Client: What is the starting design, and how does it sit? The target is FabG, a 3-oxoacyl-[acyl-carrier-protein] reductase from Bacillaceae.

Target sequence: MQQKLVIIGLTKTTAKELATRHITVNAVAPGFISTDMTDKLDENVQTEMLKQIPLARFGAPEDISNVVVFFLASEGAGYITGQTIQVDGGMVMS

Starting minibinder: PPPRPRQLVLAFDENGELGGMLFFDRRGRLRSVLVILDDGTPEANRIDDDAELDRFLDDIAEHSPRLRRVVRLFRRIARRLRRAR

Modelled complex:
């Protein structure tokens, strides 16, 4: 909870400060990403983690990099600033 | 179409701490990356040479387990953009 507010607040403040320089500022916040570390967790622990994710799967590193490359760095994102993109399968929807 | 602004993308680590930043120019090219080291010191690398970026990211990942995911993300982004050229 506190970490989400810090991310959102920092992103918006930085976006406001840099807008006059014609710089957009956005953030990506990952959820649970499948890694070597998560593969080593007990299956019951993994199942409990998956219950927190509405899409019912861990993310892959490509889920984050594709958002940056195909969305935030795209021509179509030029009017988007101050936004935090939660790439988490719906885990944090508040 | 309207002029494209330069873009700053903030990348947060798994603990919600700022791990680094990606800087894009008006053409959508990745121009520099910045990582926040474990002691809070920022280190930046300009993307003038793909080999230099790769060495910078390797050095960071070797010395900071916390930043390995951020480095992996930055490497994937850089590689994807190289292929689009």
């Amino acid at each position: 909870m506190q970490q989400k507010l810090v991310i959102i607040g920092l992103t918006k403040t930085t976006a406001k400060e840099l807008a006059t320089r014609h710089i957009t500022v956005n953030a990506v916040a990952p959820g649970f990403i499948s890694t070597d570390m998560t593969d080593k967790l007990d299956e019951n622990v993994q199942t409990e983690m998956l219950k927190q994710i509405p899409l019912a799967r861990f993310g892959a590193p490509e889920d984050i990099s594709n958002v940056v490359v195909f969305f935030l760095a795209s021509e179509g994102a030029g009017y988007i600033t101050g936004q935090t993109i939660q790439v988490d399968g719906g885990m944090v929807m508040s | 179409p309207p002029p494209r602004p330069r873009q700053l993308v903030l990348a947060f680590d798994e603990n919600g701490e700022l791990g680094g930043m990606l800087f894009f120019d008006r053409r959508g090219r990745l121009r520099s990356v910045l990582v926040i080291l474990d002691d809070g010191t920022p280190e930046a690398n300009r993307i003038d040479d793909d080999a230099e970026l790769d060495r910078f990211l390797d050095d960071i990942a070797e010395h900071s387990p916390r930043l390995r995911r951020v480095v992996r993300l930055f490497r994937r982004i850089a590689r994807r953009l190289r292929r689009a050229r």

Consultant: All structures and outcomes here are computed, not measured. The binder's first strand pairs with the target strand from T24 to V28 through backbone hydrogen bonds at L8 and L10. Its second helix lies against target residues P61 to F70, and its N-terminal loop reaches target E75 and G78.

Client: Does R to A at position 80 tend to improve or spoil binding?

Consultant: Neither, by the prediction. In the second helix, R80 hydrogen-bonds to target N66 and packs against V69 and F70. Alanine keeps only V69, so the other contacts seem dispensable.

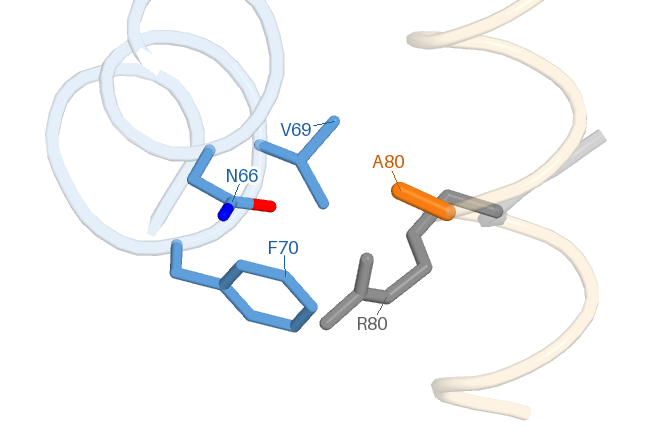
R to A at position 80 near target N66, V69 and F70, with the old side chain gray, the new one orange and target residues blue. Dashes in these pictures mark polar contacts in a single prediction; the description keeps to bonds found in a majority of the models.

Client: After F to N at position 24, is binding more or less avid?

Consultant: Predicted binding looks unchanged. This second-strand residue trades packing on target V68 and A73 for a hydrogen bond to A73's backbone. The pose shifts and binder L22 picks up V68, which may compensate.

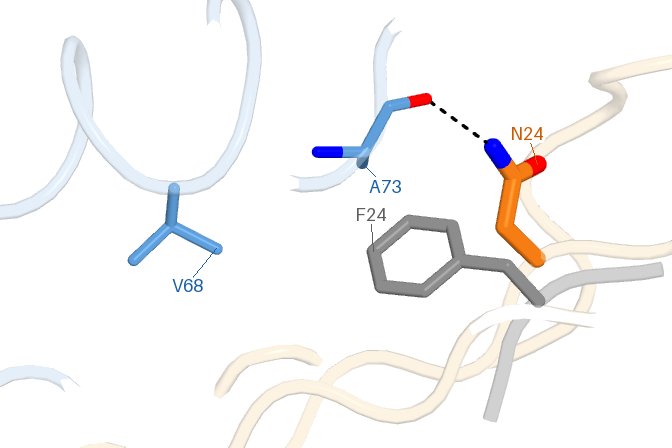
F to N at position 24, with target V68 and A73.

Client: With L to H at position 73, does the design bind more tightly or loosely than its parent, the best so far?

Consultant: About as well, as modelled. Leucine in the second helix touches target I64 and S65; histidine holds only I64, at little apparent cost.

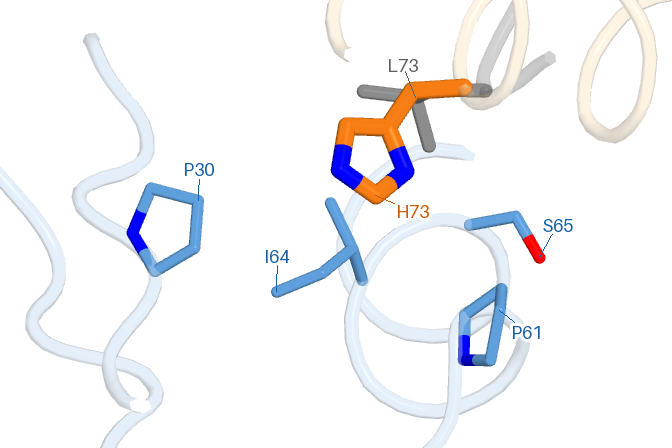
L to H at position 73, with target P61, I64 and S65.

Client: Does R to Q at position 4 help or hurt?

Consultant: It is predicted to hurt. Both side chains rest against target E75, and glutamine adds hydrogen bonds to the backbone of S74 and E75. Losing a positive charge beside that glutamate may outweigh them.

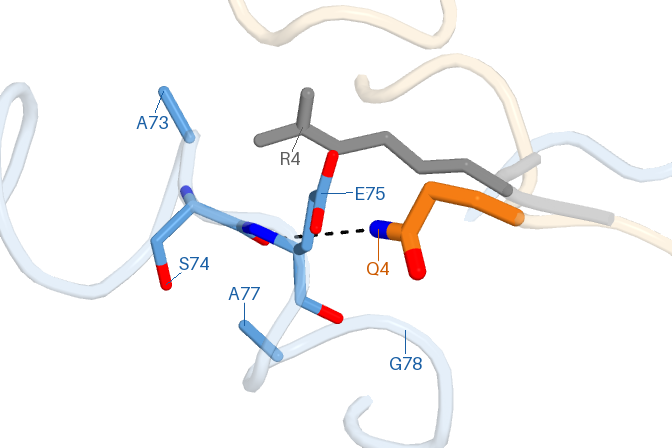
R to Q at position 4, with target S74 and E75.

Client: Is binding more avid after R to F at position 6?

Consultant: Less avid, the prediction suggests. Phenylalanine keeps this loop residue's backbone bonds to target H22 and T24 and removes a like charge near R21. However, packing on I23 goes, as does binder L10's backbone bond to target V28, so the strand pairing may suffer.

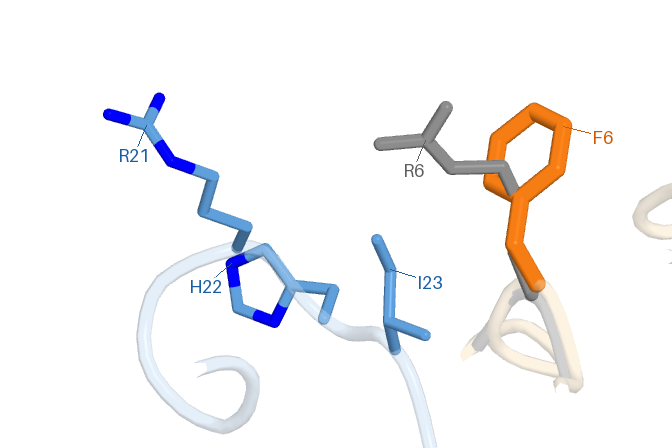
R to F at position 6, with target R21, H22 and I23.

Client: Tighter or looser with P to R at position 5?

Consultant: Neither, as computed. Arginine keeps proline's contact with target T24 and exchanges G78 for a hydrogen bond to the S74 backbone, apparently an even trade. The starting design is still the parent.

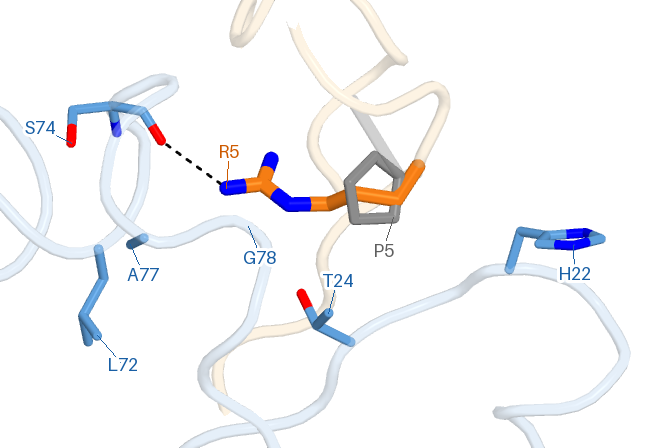
P to R at position 5, with target T24, S74 and G78.

Client: What about P to Q at position 5, L to Y at position 8 and L to T at position 73 together?

Consultant: They spoil predicted binding badly, leaving no reliable pose. In the parent, L8 sits in the paired strand against target V25. A bulkier tyrosine might not fit there, but none of these mutations is tested alone.

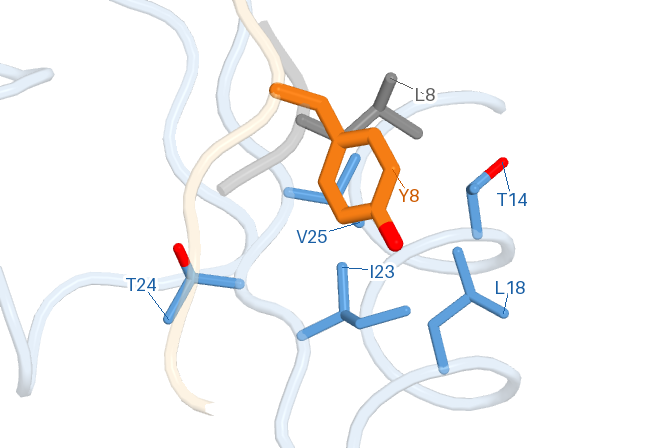
L to Y at position 8, laid onto the parent's pose, with target I23, T24 and V25.

Client: How avid is the design with P to R at position 3, R to P at position 6 and I to H at position 77?

Consultant: More avid, by the prediction, and it becomes the parent. R3 only grazes target E75. P6 bonds to T24 through the backbone and removes the like charge near R21, while H77 gives up isoleucine's packing on S65, V68 and V69. The pose shifts, and binder R4 gains hydrogen bonds to target T24 and the L72 backbone. Proline may stiffen the loop usefully, but no single mutation can take the credit.

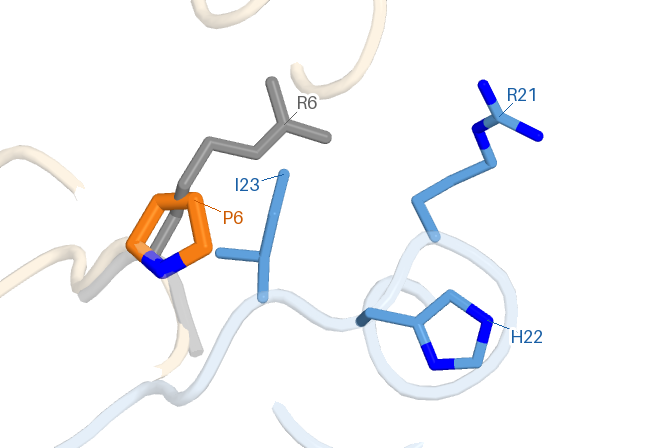
R to P at position 6, with target R21, H22 and I23.

Client: On that parent, does Q to R at position 7 bind more tightly?

Consultant: More loosely, as modelled. In the first strand, Q7 packs on target T24 and L72 and hydrogen-bonds to N26 and the L72 backbone. Arginine reaches to A73 and S74 instead, and binder R4 loses its hydrogen bonds there and at T24. The arginines may compete for the same area.

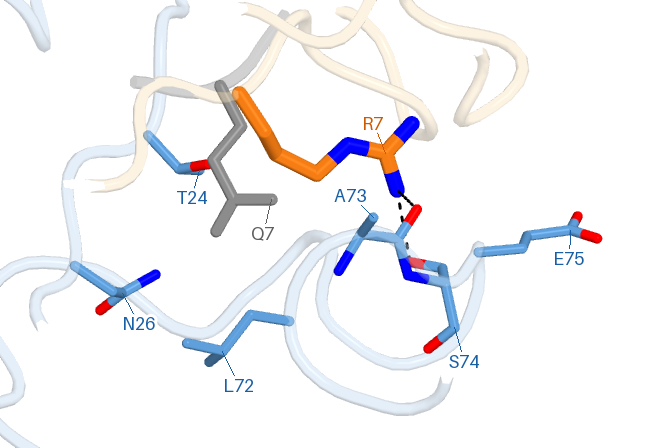
Q to R at position 7, with target T24, N26, L72, A73 and S74.

Client: Does F to W at position 12 improve things or spoil them?

Consultant: It tends to spoil predicted binding. F12, in the first strand, packs against target I7, L10 and A27. Tryptophan adds a hydrogen bond to T11 but loses A27, suggesting that the smaller ring fits this hydrophobic patch better.

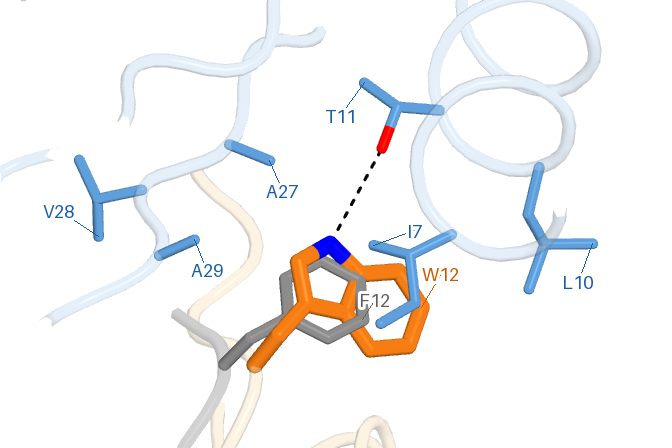
F to W at position 12, with target I7, L10, T11 and A27.

Client: More or less avid after R to V at position 66?

Consultant: Apparently neither, in the prediction. This second-helix residue loses its salt bridge to target E17, keeps its contact with L10 and gains T14. New packing by binder S64 and P65 on target E17 may help offset the loss.

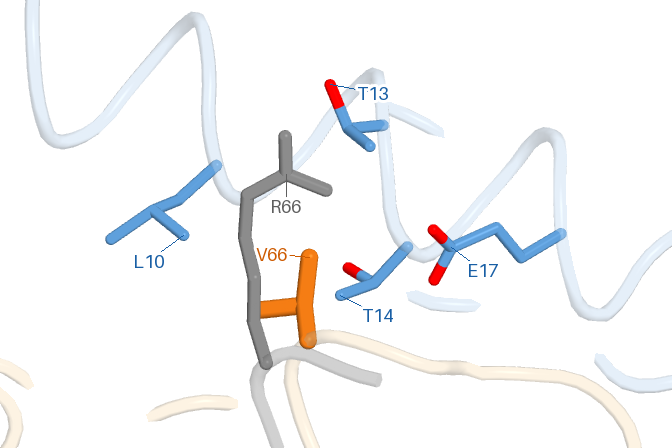
R to V at position 66, with target L10, T14 and E17.

Client: How does Q to R at position 7 compare when joined by E to A at position 14 and N to A at position 15?

Consultant: Predicted binding is looser than the parent's. A14 loses a faint contact with target P30, while A15 keeps the backbone bond to Q3. R7 again moves to target A73 and S74, and binder R4 loses its hydrogen bonds. Since that mutation is unfavorable alone, it could explain the result.

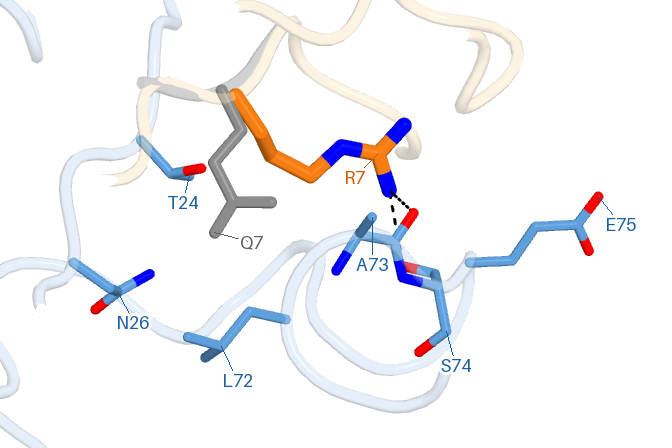
Q to R at position 7, with target N26, L72, A73 and S74.

Client: Does F to R at position 24 help or hurt?

Consultant: It is predicted to hurt greatly. Arginine leaves target V68 and hydrogen-bonds to the A73 backbone, while binder R4 loses its bonds to target T24 and L72. Asparagine was tolerated on the earlier parent, so the trouble may be arginine's length and charge, or the changed pose, more than the missing ring.

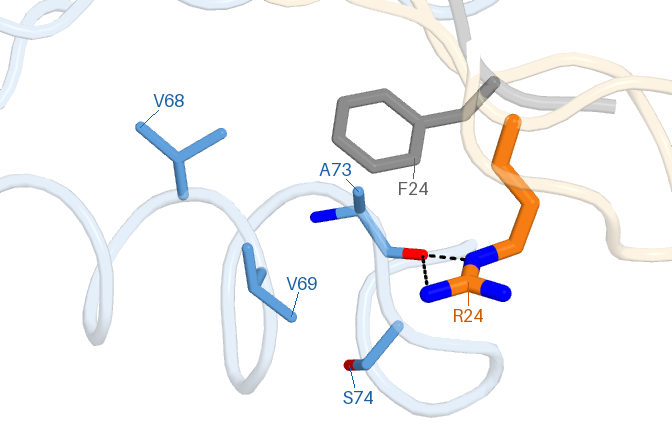
F to R at position 24, with target V68 and A73.

Client: And avidity after P to A at position 6, L to Q at position 8 and G to F at position 16?

Consultant: Far lower, as computed, with no dependable pose. The design loses the proline beside target T24, puts a polar group where leucine met V25, and adds bulk at a loop glycine near Q3 and I7. Any of these could be responsible.

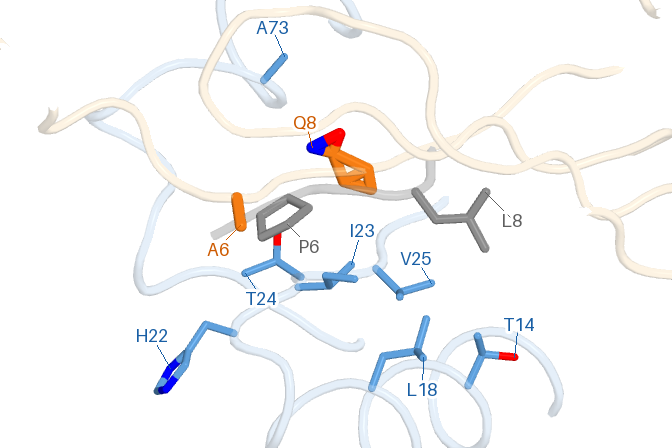
L to Q at position 8 and P to A at position 6, with target I23, T24 and V25.

Client: Tighter or looser with E to D at position 17?

Consultant: About the same, by the prediction. Either acid only brushes target Q3 from its loop, so shortening it changes little.

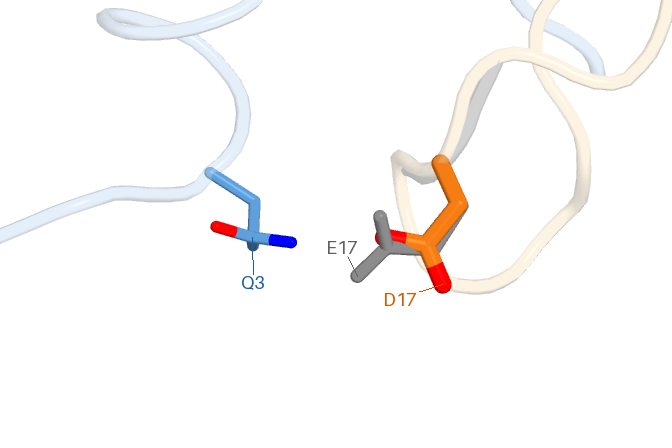
E to D at position 17, with target Q3.

Client: Do Q to I at position 7, I to F at position 60 and R to N at position 66 improve binding?

Consultant: They spoil it severely in the prediction, and no trustworthy pose emerges. Isoleucine cannot make Q7's side-chain hydrogen bonds, phenylalanine may crowd target L18 where the first helix's I60 rests, and asparagine cannot form a salt bridge with target E17. Their effects cannot be separated.

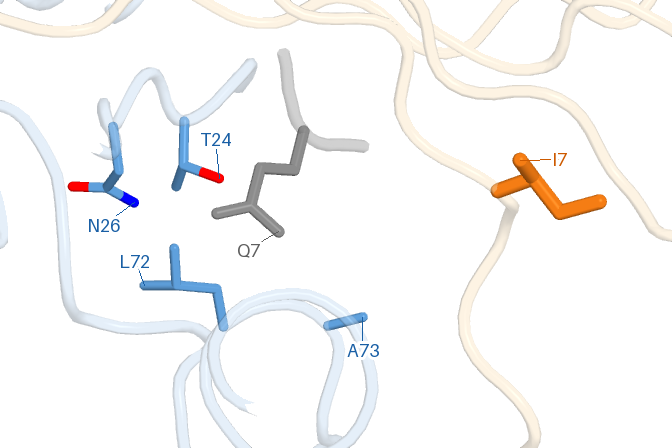
Q to I at position 7, laid onto the parent's pose, with target T24, N26 and L72.

Client: More or less avid after E to P at position 14?

Consultant: Modelled binding looks unchanged. Proline packs against target P30, which glutamate only skims, but this loop contact seems to add little.

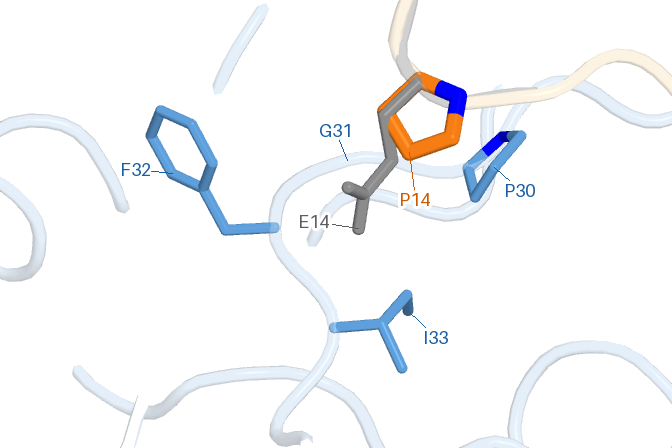
E to P at position 14, with target P30.

Client: Does P to Y at position 2 tighten or loosen it?

Consultant: Neither, as predicted. Proline rests on target E75 and tyrosine hardly reaches it, suggesting that the binder's tip contributes little.

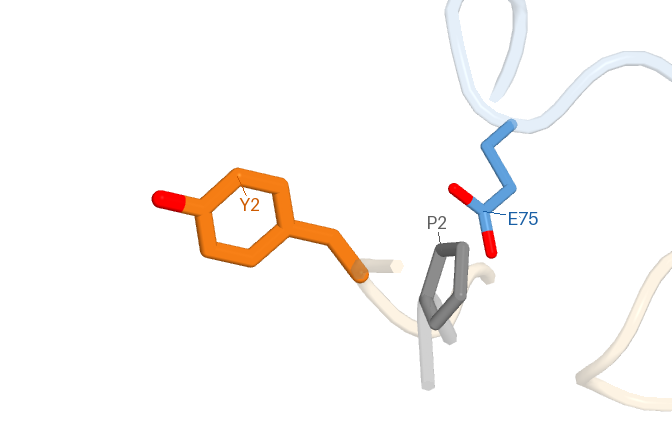
P to Y at position 2, with target E75.

Client: Does F to M at position 56 tend to improve or spoil binding?

Consultant: It tends to improve predicted binding, and the mutation is kept. Both side chains pack on target I23 from the first helix, and binder E14 now also settles on target P30. Flexible methionine may fit I23 better, though the contacts do not clearly explain the gain.

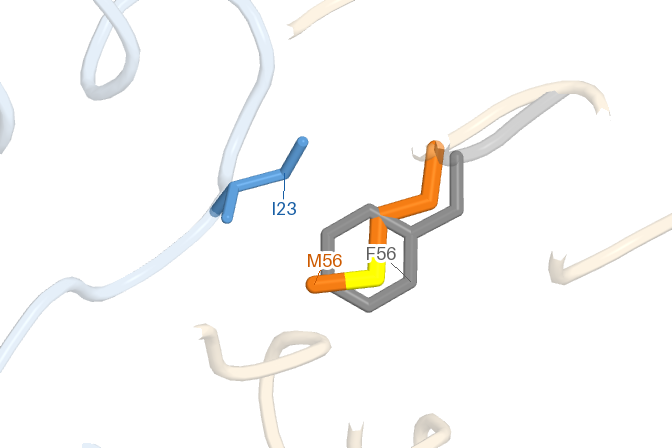
F to M at position 56, with target I23.

Client: Which design is best overall?

Consultant: That last one, with a confident modelled interface and far better predicted binding than the start. It carries P to R at position 3, R to P at position 6, F to M at position 56 and I to H at position 77.

Final sequence: PPRRPPQLVLAFDENGELGGMLFFDRRGRLRSVLVILDDGTPEANRIDDDAELDRMLDDIAEHSPRLRRVVRLFRRHARRLRRAR

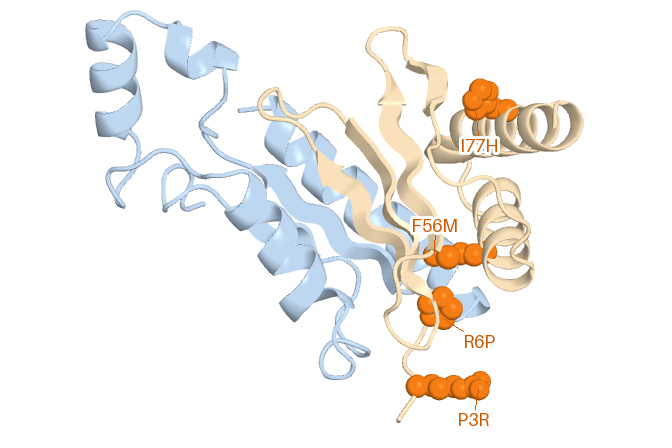
The final complex, with the target pale blue, the binder pale orange and side chains that differ from the start as orange spheres.

Client: So what does this target want from a binder?

Consultant: The predictions favor a strand paired with target T24 to V28, with binder L8 and L10 against target V25 and A27, and phenylalanine at 12 against target I7, L10 and A27. They favor arginine at 4 and glutamine at 7 for hydrogen bonds around target T24, N26 and L72, and methionine at 56 against target I23. Proline at 6 belongs to the best design, though its own contribution is unproven. Binder positions 2, 5, 14, 17, 66, 73 and 80 each tolerate the single mutation tried.

The mutations to avoid are glutamine at 4, phenylalanine at 6, tryptophan at 12 and arginine at 7 or 24. Replacing L8 also looks risky, although that evidence comes only from combined mutations.